An aspartate on a helix of the target, a phage tail assembly chaperone from Pseudomonadota, met all three CDR loops of the starting nanobody. The structures and effects described here were computed, not measured, and real binding may differ.

Target: MNYKSLLKPNSAPTEIPALGQKVFVRRLSSTELDDYLKAIDRETDNDKLNVLGIELFLGALVNEDGSKPKKTDLPTVAELLAVHAPGDLKEAVMDVQRNSYGTLETARKN

Starting nanobody: EVQLVESGGGLVQAGGSLRLSCAASGSIDGLLMMGWYRQAPGKQRVVVASIRTSGKTYYSNSVKGRFTISRDNAKNTVYLQMNSLKPEDTAVYYCWLFNKSLDKYWGQGTQVTVSS

Predicted structure:
Amino acid sequence: MNYKSLLKPNSAPTEIPALGQKVFVRRLSSTELDDYLKAIDRETDNDKLNVLGIELFLGALVNEDGSKPKKTDLPTVAELLAVHAPGDLKEAVMDVQRNSYGTLETARKN
Amino acid sequence: EVQLVESGGGLVQAGGSLRLSCAASGSIDGLLMMGWYRQAPGKQRVVVASIRTSGKTYYSNSVKGRFTISRDNAKNTVYLQMNSLKPEDTAVYYCWLFNKSLDKYWGQGTQVTVSS
Repeated sequence: MNYKSLLKPNSAPTEIPALGQKVFVRRLSSTELDDYLKAIDRETDNDKLNVLGIELFLGALVNEDGSKPKKTDLPTVAELLAVHAPGDLKEAVMDVQRNSYGTLETARKN
Repeated sequence: EVQLVESGGGLVQAGGSLRLSCAASGSIDGLLMMGWYRQAPGKQRVVVASIRTSGKTYYSNSVKGRFTISRDNAKNTVYLQMNSLKPEDTAVYYCWLFNKSLDKYWGQGTQVTVSS
């Protein structure tokens, strides 16, 4: 048994509603989520905190078949900020995190 | 609304120790991380230490080995044990909290002064 096959995660994309439409997201890796928290750790500017969250959301987007979207098919952070309310953007970021963590994140806080 | 109250600051001689506390209260929508940063007079604020709910910690290089961050889960309280204090540690120390609603909150700060 070659356990390096474990480096190939076998999860289909999840369809979620985000920002007024249906999108497909992958589960973020433990390293990706930890790097996000390290960036939050160092960042004290609320506007830049919002940018970090939106970048996490964009990084989780995949095509329906799970392939990486073309760069030209993705909006920029600035474009999303220009058209979406802060609450809607936060909800999209929270949904990507929820999809990646499952149930662990929320249960330990109570 | 989350409120953060720092305590434990004060005047101490170089080589001494202080323990800072920060208690979070209010409508905390699930805690992800708590931490400390500091701002010396005329300087930009800098990261000191943080702790995730998993217990994983981060320290800036300037305090690593001298400062210890810890957390009391039952009280939503974070502590900063500061040992071997130097005059360079003189600053206002601010507590912060980041929650599952992706909001970051800041305390009013507590002054730490280390005399030579």

That aspartate was Asp41, numbering each chain sequentially rather than by an antibody scheme. Every swap was made in the binder, starting from the reference, the best design up to that point.

The swap p.Ser50Ile replaced a CDR2 serine that hydrogen-bonded to target Asp41. As a result, predicted affinity fell sharply. No reliable complex emerged, perhaps because isoleucine brought nonpolar bulk against a carboxylate.

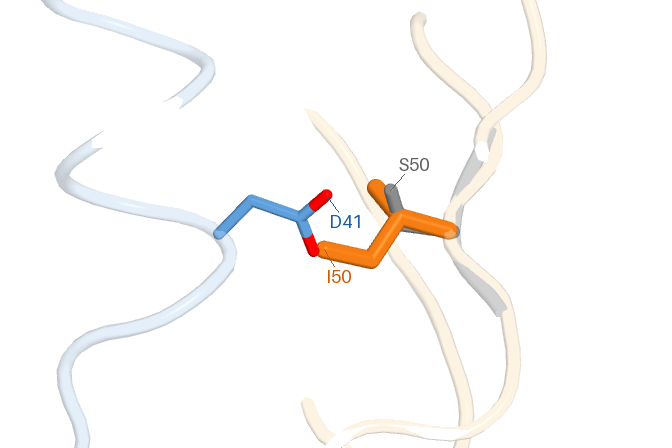
The p.Ser50Ile swap beside target Asp41, with the old side chain gray, the new one orange and the target blue. Throughout, dashed lines are the polar contacts of just the one model drawn; the text goes by what most predictions agree on, which may be fewer bonds.

In CDR3, p.Leu102Lys changed a leucine resting against target Val93 and Met94. The binding outlook was strongly negative. The binder could not be placed with confidence, and this hydrophobic patch probably suited a charge poorly.

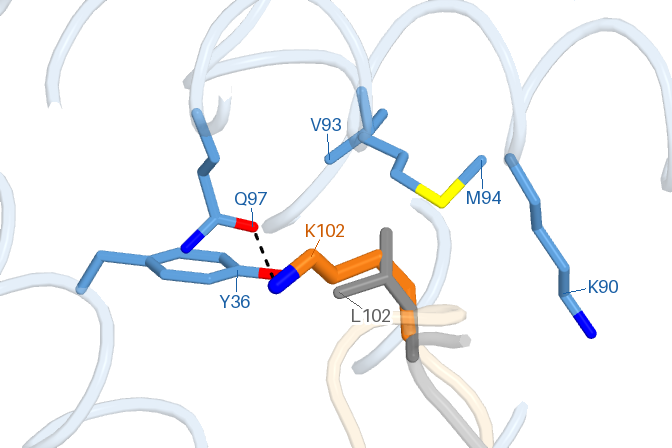
The p.Leu102Lys swap with target Lys90, Val93 and Met94.

The swap p.Lys104Arg altered a CDR3 lysine that hydrogen-bonded to the target backbone at Ile40 and Glu43 and leaned on target Leu49. It was predicted to disfavor complex formation heavily. The pose became uncertain; a broad guanidinium may not have fitted where the compact amine did.

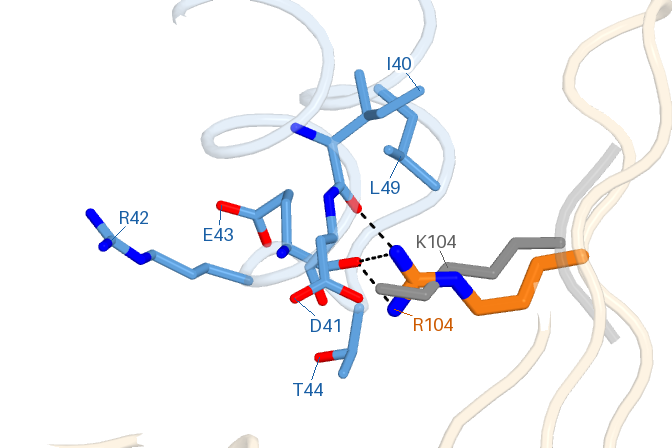
The p.Lys104Arg swap with target Ile40, Glu43 and Leu49.

With p.Ser101Asn, at a CDR3 serine that grazed target Lys90 and Met94, modeled binding came out about equal to the reference. Asparagine brushed the same residues, apparently adding nothing, and was not kept.

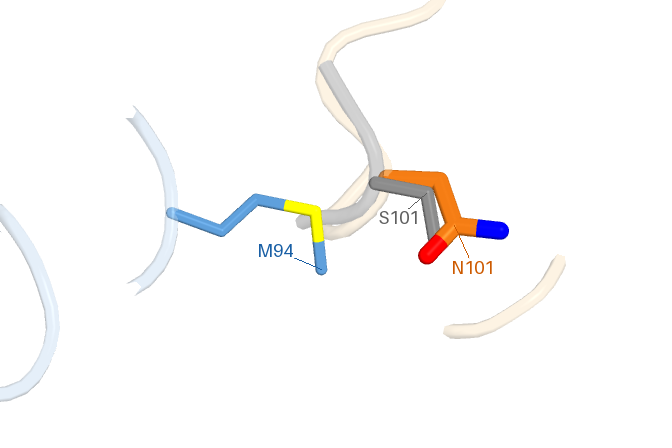
The p.Ser101Asn swap near target Met94.

Modeled next was p.Met33Thr, at a CDR1 methionine lying against target Leu37, Ile40 and Asp41. It appeared to enhance binding greatly and became the reference. Threonine only skimmed Leu37 and Asp41, but binder Tyr58 gained a hydrogen bond to target Asp34. The shorter side chain may have let CDR2 settle against the helix.

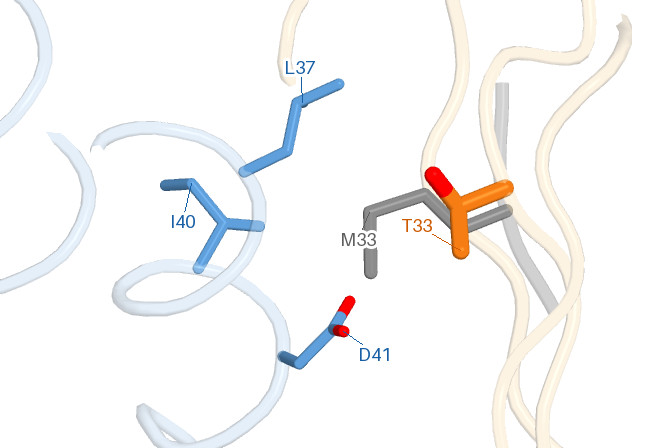
The p.Met33Thr swap with target Leu37, Ile40 and Asp41.

On this background, p.Lys104Arg replaced a lysine that now bonded to the backbone of target Asp41 as well as Ile40 and Glu43. Predicted recognition of the target was far poorer. Again no dependable pose formed, suggesting that these backbone carbonyls were arranged to suit lysine.

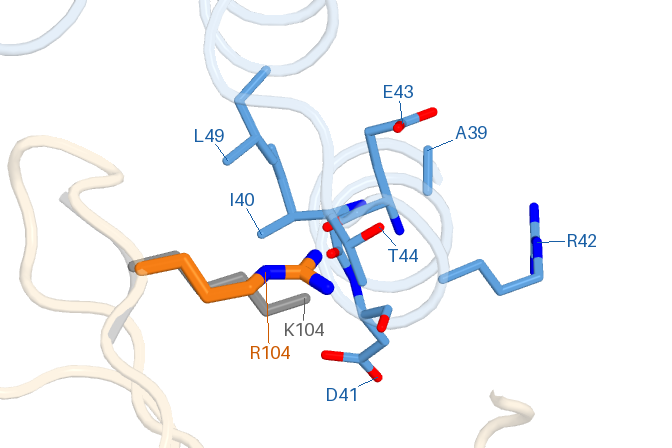
The p.Lys104Arg swap with target Ile40, Asp41, Glu43 and Leu49.

In CDR2, p.Ser50Gln + p.Tyr58Gly removed the serine bonded to target Asp41 and the tyrosine contacting target Asp34 and Lys38. Computed affinity dropped steeply, and no trustworthy arrangement emerged. Crowding by glutamine or loss of the ring could each have been responsible.

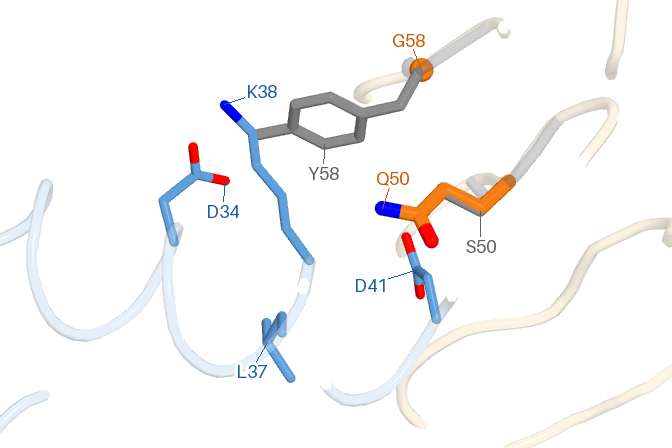
The p.Ser50Gln + p.Tyr58Gly swaps with target Asp34, Lys38 and Asp41.

The pair p.Thr33Glu + p.Arg52Leu changed a threonine lightly touching target Leu37 and Asp41, and a CDR2 arginine that lay on Leu37 and formed a salt bridge with Asp41. The binding forecast was very unfavorable, with no settled pose. Adding an acid while removing a positive charge near Asp41 plausibly caused repulsion, though neither swap was tested alone.

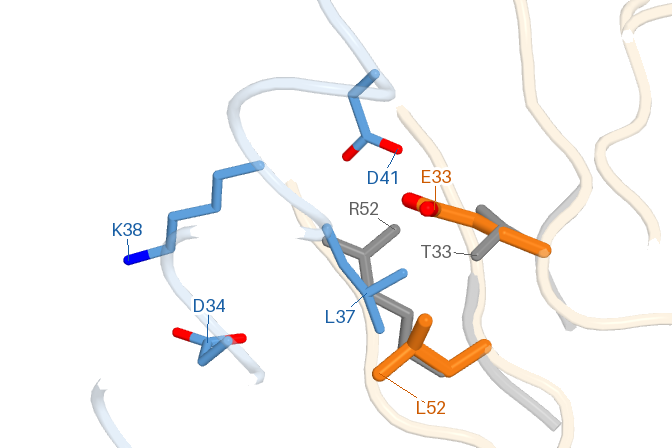
The p.Thr33Glu + p.Arg52Leu swaps with target Leu37 and Asp41.

The swap p.Leu31Met, at a CDR1 residue with no lasting target contact, was predicted to leave complex formation essentially unaffected. Methionine found no steady partner either, and the reference stood.

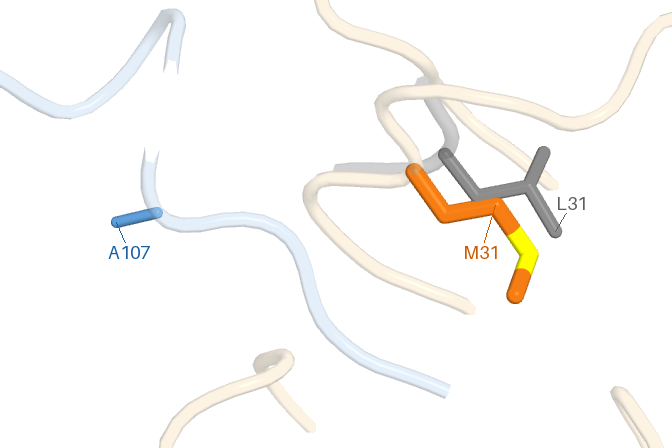
The p.Leu31Met swap with target Ala107.

With p.Leu31Val, at the same noncontacting leucine, modeled binding came out stronger than for the reference, and valine was carried forward. It also made no stable contact, so the contacts did not explain the gain.

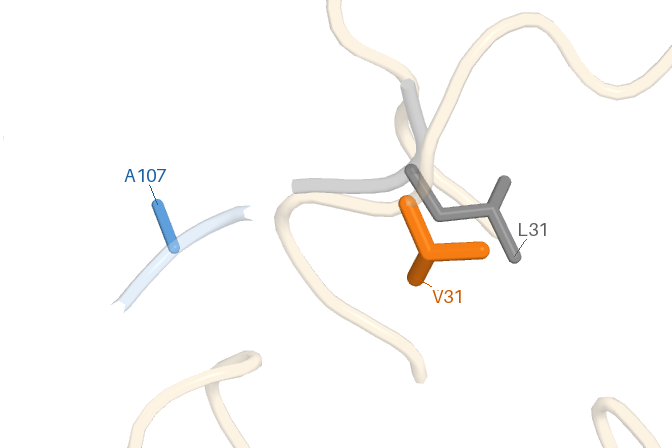
The p.Leu31Val swap with target Ala107.

The variant p.Tyr58Arg + p.Asp103Gln replaced the tyrosine on target Asp34 and Lys38 and a CDR3 aspartate salt-bridged to target Lys90. In the model it appeared to impair binding severely. Arginine retained only Lys38, glutamine grazed target Asn46 and Asn50, and binder Leu102 lost target Met94. Losing a hydrogen bond and a salt bridge together was the likely cost.

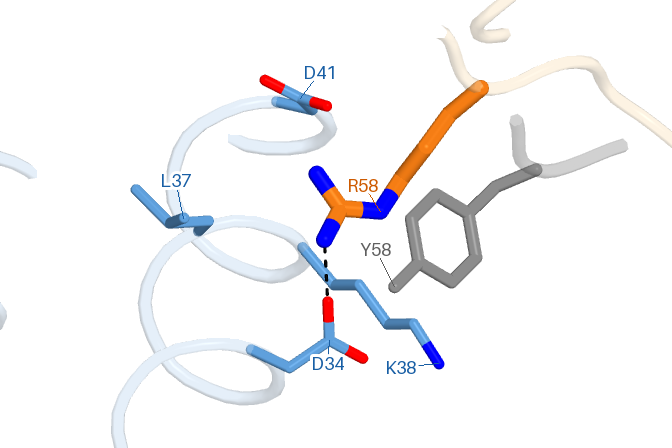
The p.Tyr58Arg swap with target Asp34, Lys38 and Asp41.

The swap p.Leu102Lys was then applied to a leucine now nestled against target Lys90, Val93 and Met94. Predicted recognition was much poorer. The complex was again ill defined, consistent with a penalty for burying a positive charge beside Lys90.

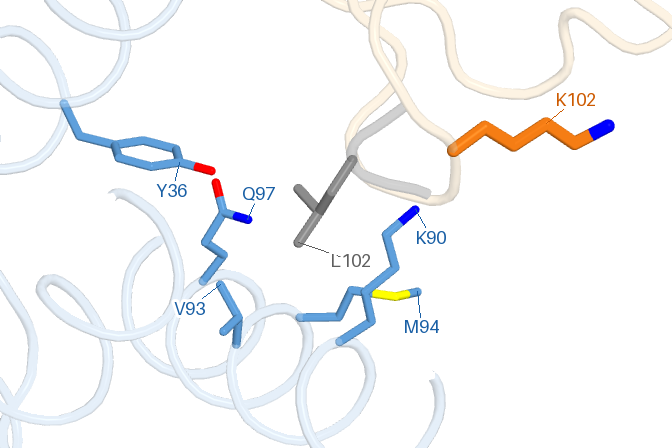
The p.Leu102Lys swap among target Lys90, Val93 and Met94.

The pair p.Thr33Tyr + p.Lys100Trp changed the threonine skimming target Leu37 and Asp41 and a CDR3 lysine just reaching target Met94. As a result, expected affinity decreased greatly. No convincing pose remained; either large ring might have crowded the interface.

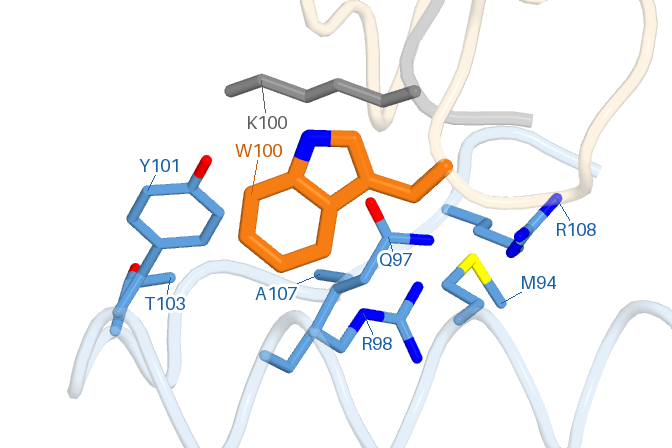
The p.Lys100Trp swap with target Met94, Gln97 and Tyr101.

In CDR3, p.Asn99Lys + p.Lys100Met replaced an asparagine without a steady contact and the same lysine near target Met94. The binding outlook was positive, and both swaps entered the reference. Lys99 stayed unengaged, while Met100 lay against target Met94, Gln97 and Tyr101 and made a backbone hydrogen bond to Gln97. Binder Leu32 picked up target Leu37, and binder Leu102 traded target Met94 for Gly53. A flexible hydrophobic chain plausibly suited this surface, although its share of the gain was not isolated.

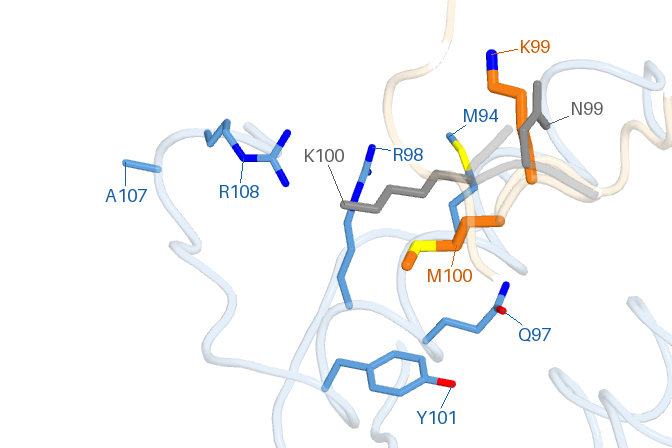
The p.Asn99Lys + p.Lys100Met swaps with target Met94, Gln97 and Tyr101.

The swap p.Ser101Ala took the hydroxyl from a serine now resting on target Met94. It was predicted to disfavor complex formation. Alanine only brushed target Lys90, and binder Met100 lost its backbone bond to target Gln97, so serine may have helped position the loop.

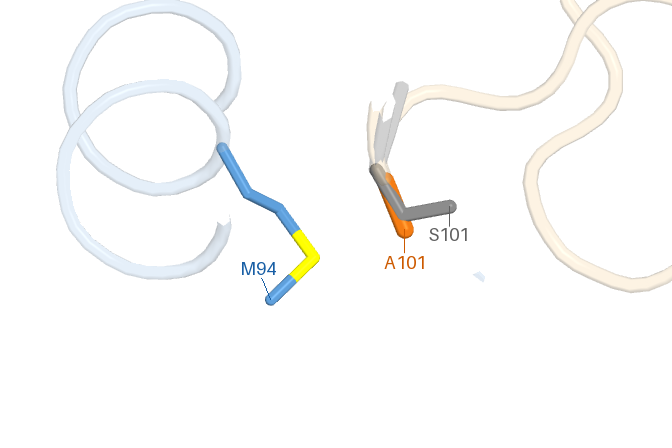
The p.Ser101Ala swap near target Met94.

With p.Arg52His + p.Tyr58Phe, at the residues bonded to target Asp41 and Asp34 respectively, computed binding came out weaker than for the reference. Histidine kept target Leu37 without the salt bridge, phenylalanine merely grazed Asp41, and binder Phe98 lost Leu37. Neither replacement seemed able to satisfy the two acids.

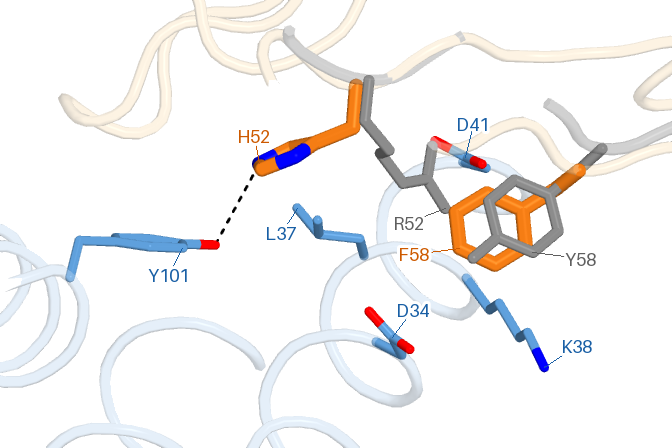
The p.Arg52His + p.Tyr58Phe swaps with target Asp34, Leu37 and Asp41.

The variant p.Lys56Thr + p.Ser101Ala altered a CDR2 lysine in faint contact with target Asp34 and the serine on target Met94. As modeled, it impaired binding. Threonine had no steady partner, while alanine lay on Met94 and made backbone bonds to target Tyr36 and Gln97. Binder Leu102 gained target Asn50, but binder Met100 lost its Gln97 bond and its contact with target Tyr101, which may have outweighed the gains.

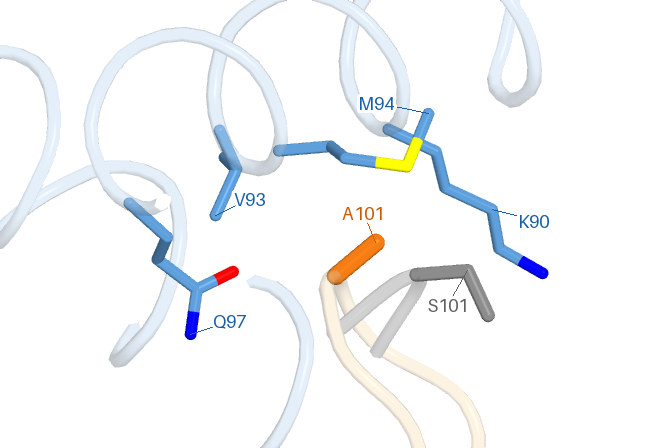
The p.Ser101Ala swap with target Met94 and Gln97.

The pair p.Ser50Ala + p.Tyr58Arg removed the hydroxyls bonded to target Asp41 and Asp34. Predicted recognition was intact, at about the level of the reference, which was retained. Alanine scarcely reached Asp41, but arginine formed a salt bridge with it and lay along target Lys38, close to the like charge of target Arg42. The new bridge may have offset the lost hydrogen bonds.

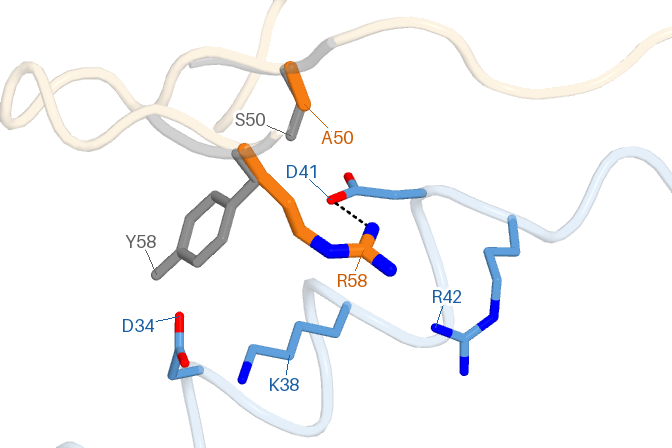
The p.Ser50Ala + p.Tyr58Arg swaps with target Asp34, Lys38, Asp41 and Arg42.

The best design overall carried p.Leu31Val + p.Met33Thr + p.Asn99Lys + p.Lys100Met. Its interface was confidently modeled, and its predicted binding was far better than at the start.

Final nanobody: EVQLVESGGGLVQAGGSLRLSCAASGSIDGVLTMGWYRQAPGKQRVVVASIRTSGKTYYSNSVKGRFTISRDNAKNTVYLQMNSLKPEDTAVYYCWLFKMSLDKYWGQGTQVTVSS

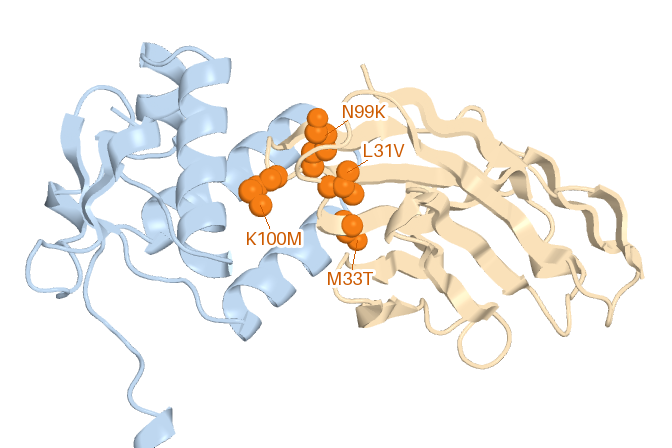
The final complex, with the target pale blue, the binder pale orange and the changed side chains as orange spheres.

The predictions favored polar partners for the target's acids: binder Ser50 and Arg52 at Asp41, and binder Tyr58 at Asp34. In CDR3 they favored Lys104 against the target backbone, an acidic Asp103 opposite target Lys90, and hydrophobic Met100 and Leu102 along the target helix bearing Val93 and Met94, with Ser101 between them. In CDR1, the smaller Thr33 and Val31 were preferred. Binder Tyr37, Val47, Trp96, Phe98 and Trp106 added packing but were never varied.

The predictions argued against isoleucine at binder position 50, alanine at 101, lysine at 102 and even the conservative arginine at 104. Large rings at 33 and 100, and removal of the salt bridges at 52 or 103, also looked best avoided, though that evidence came only from paired swaps.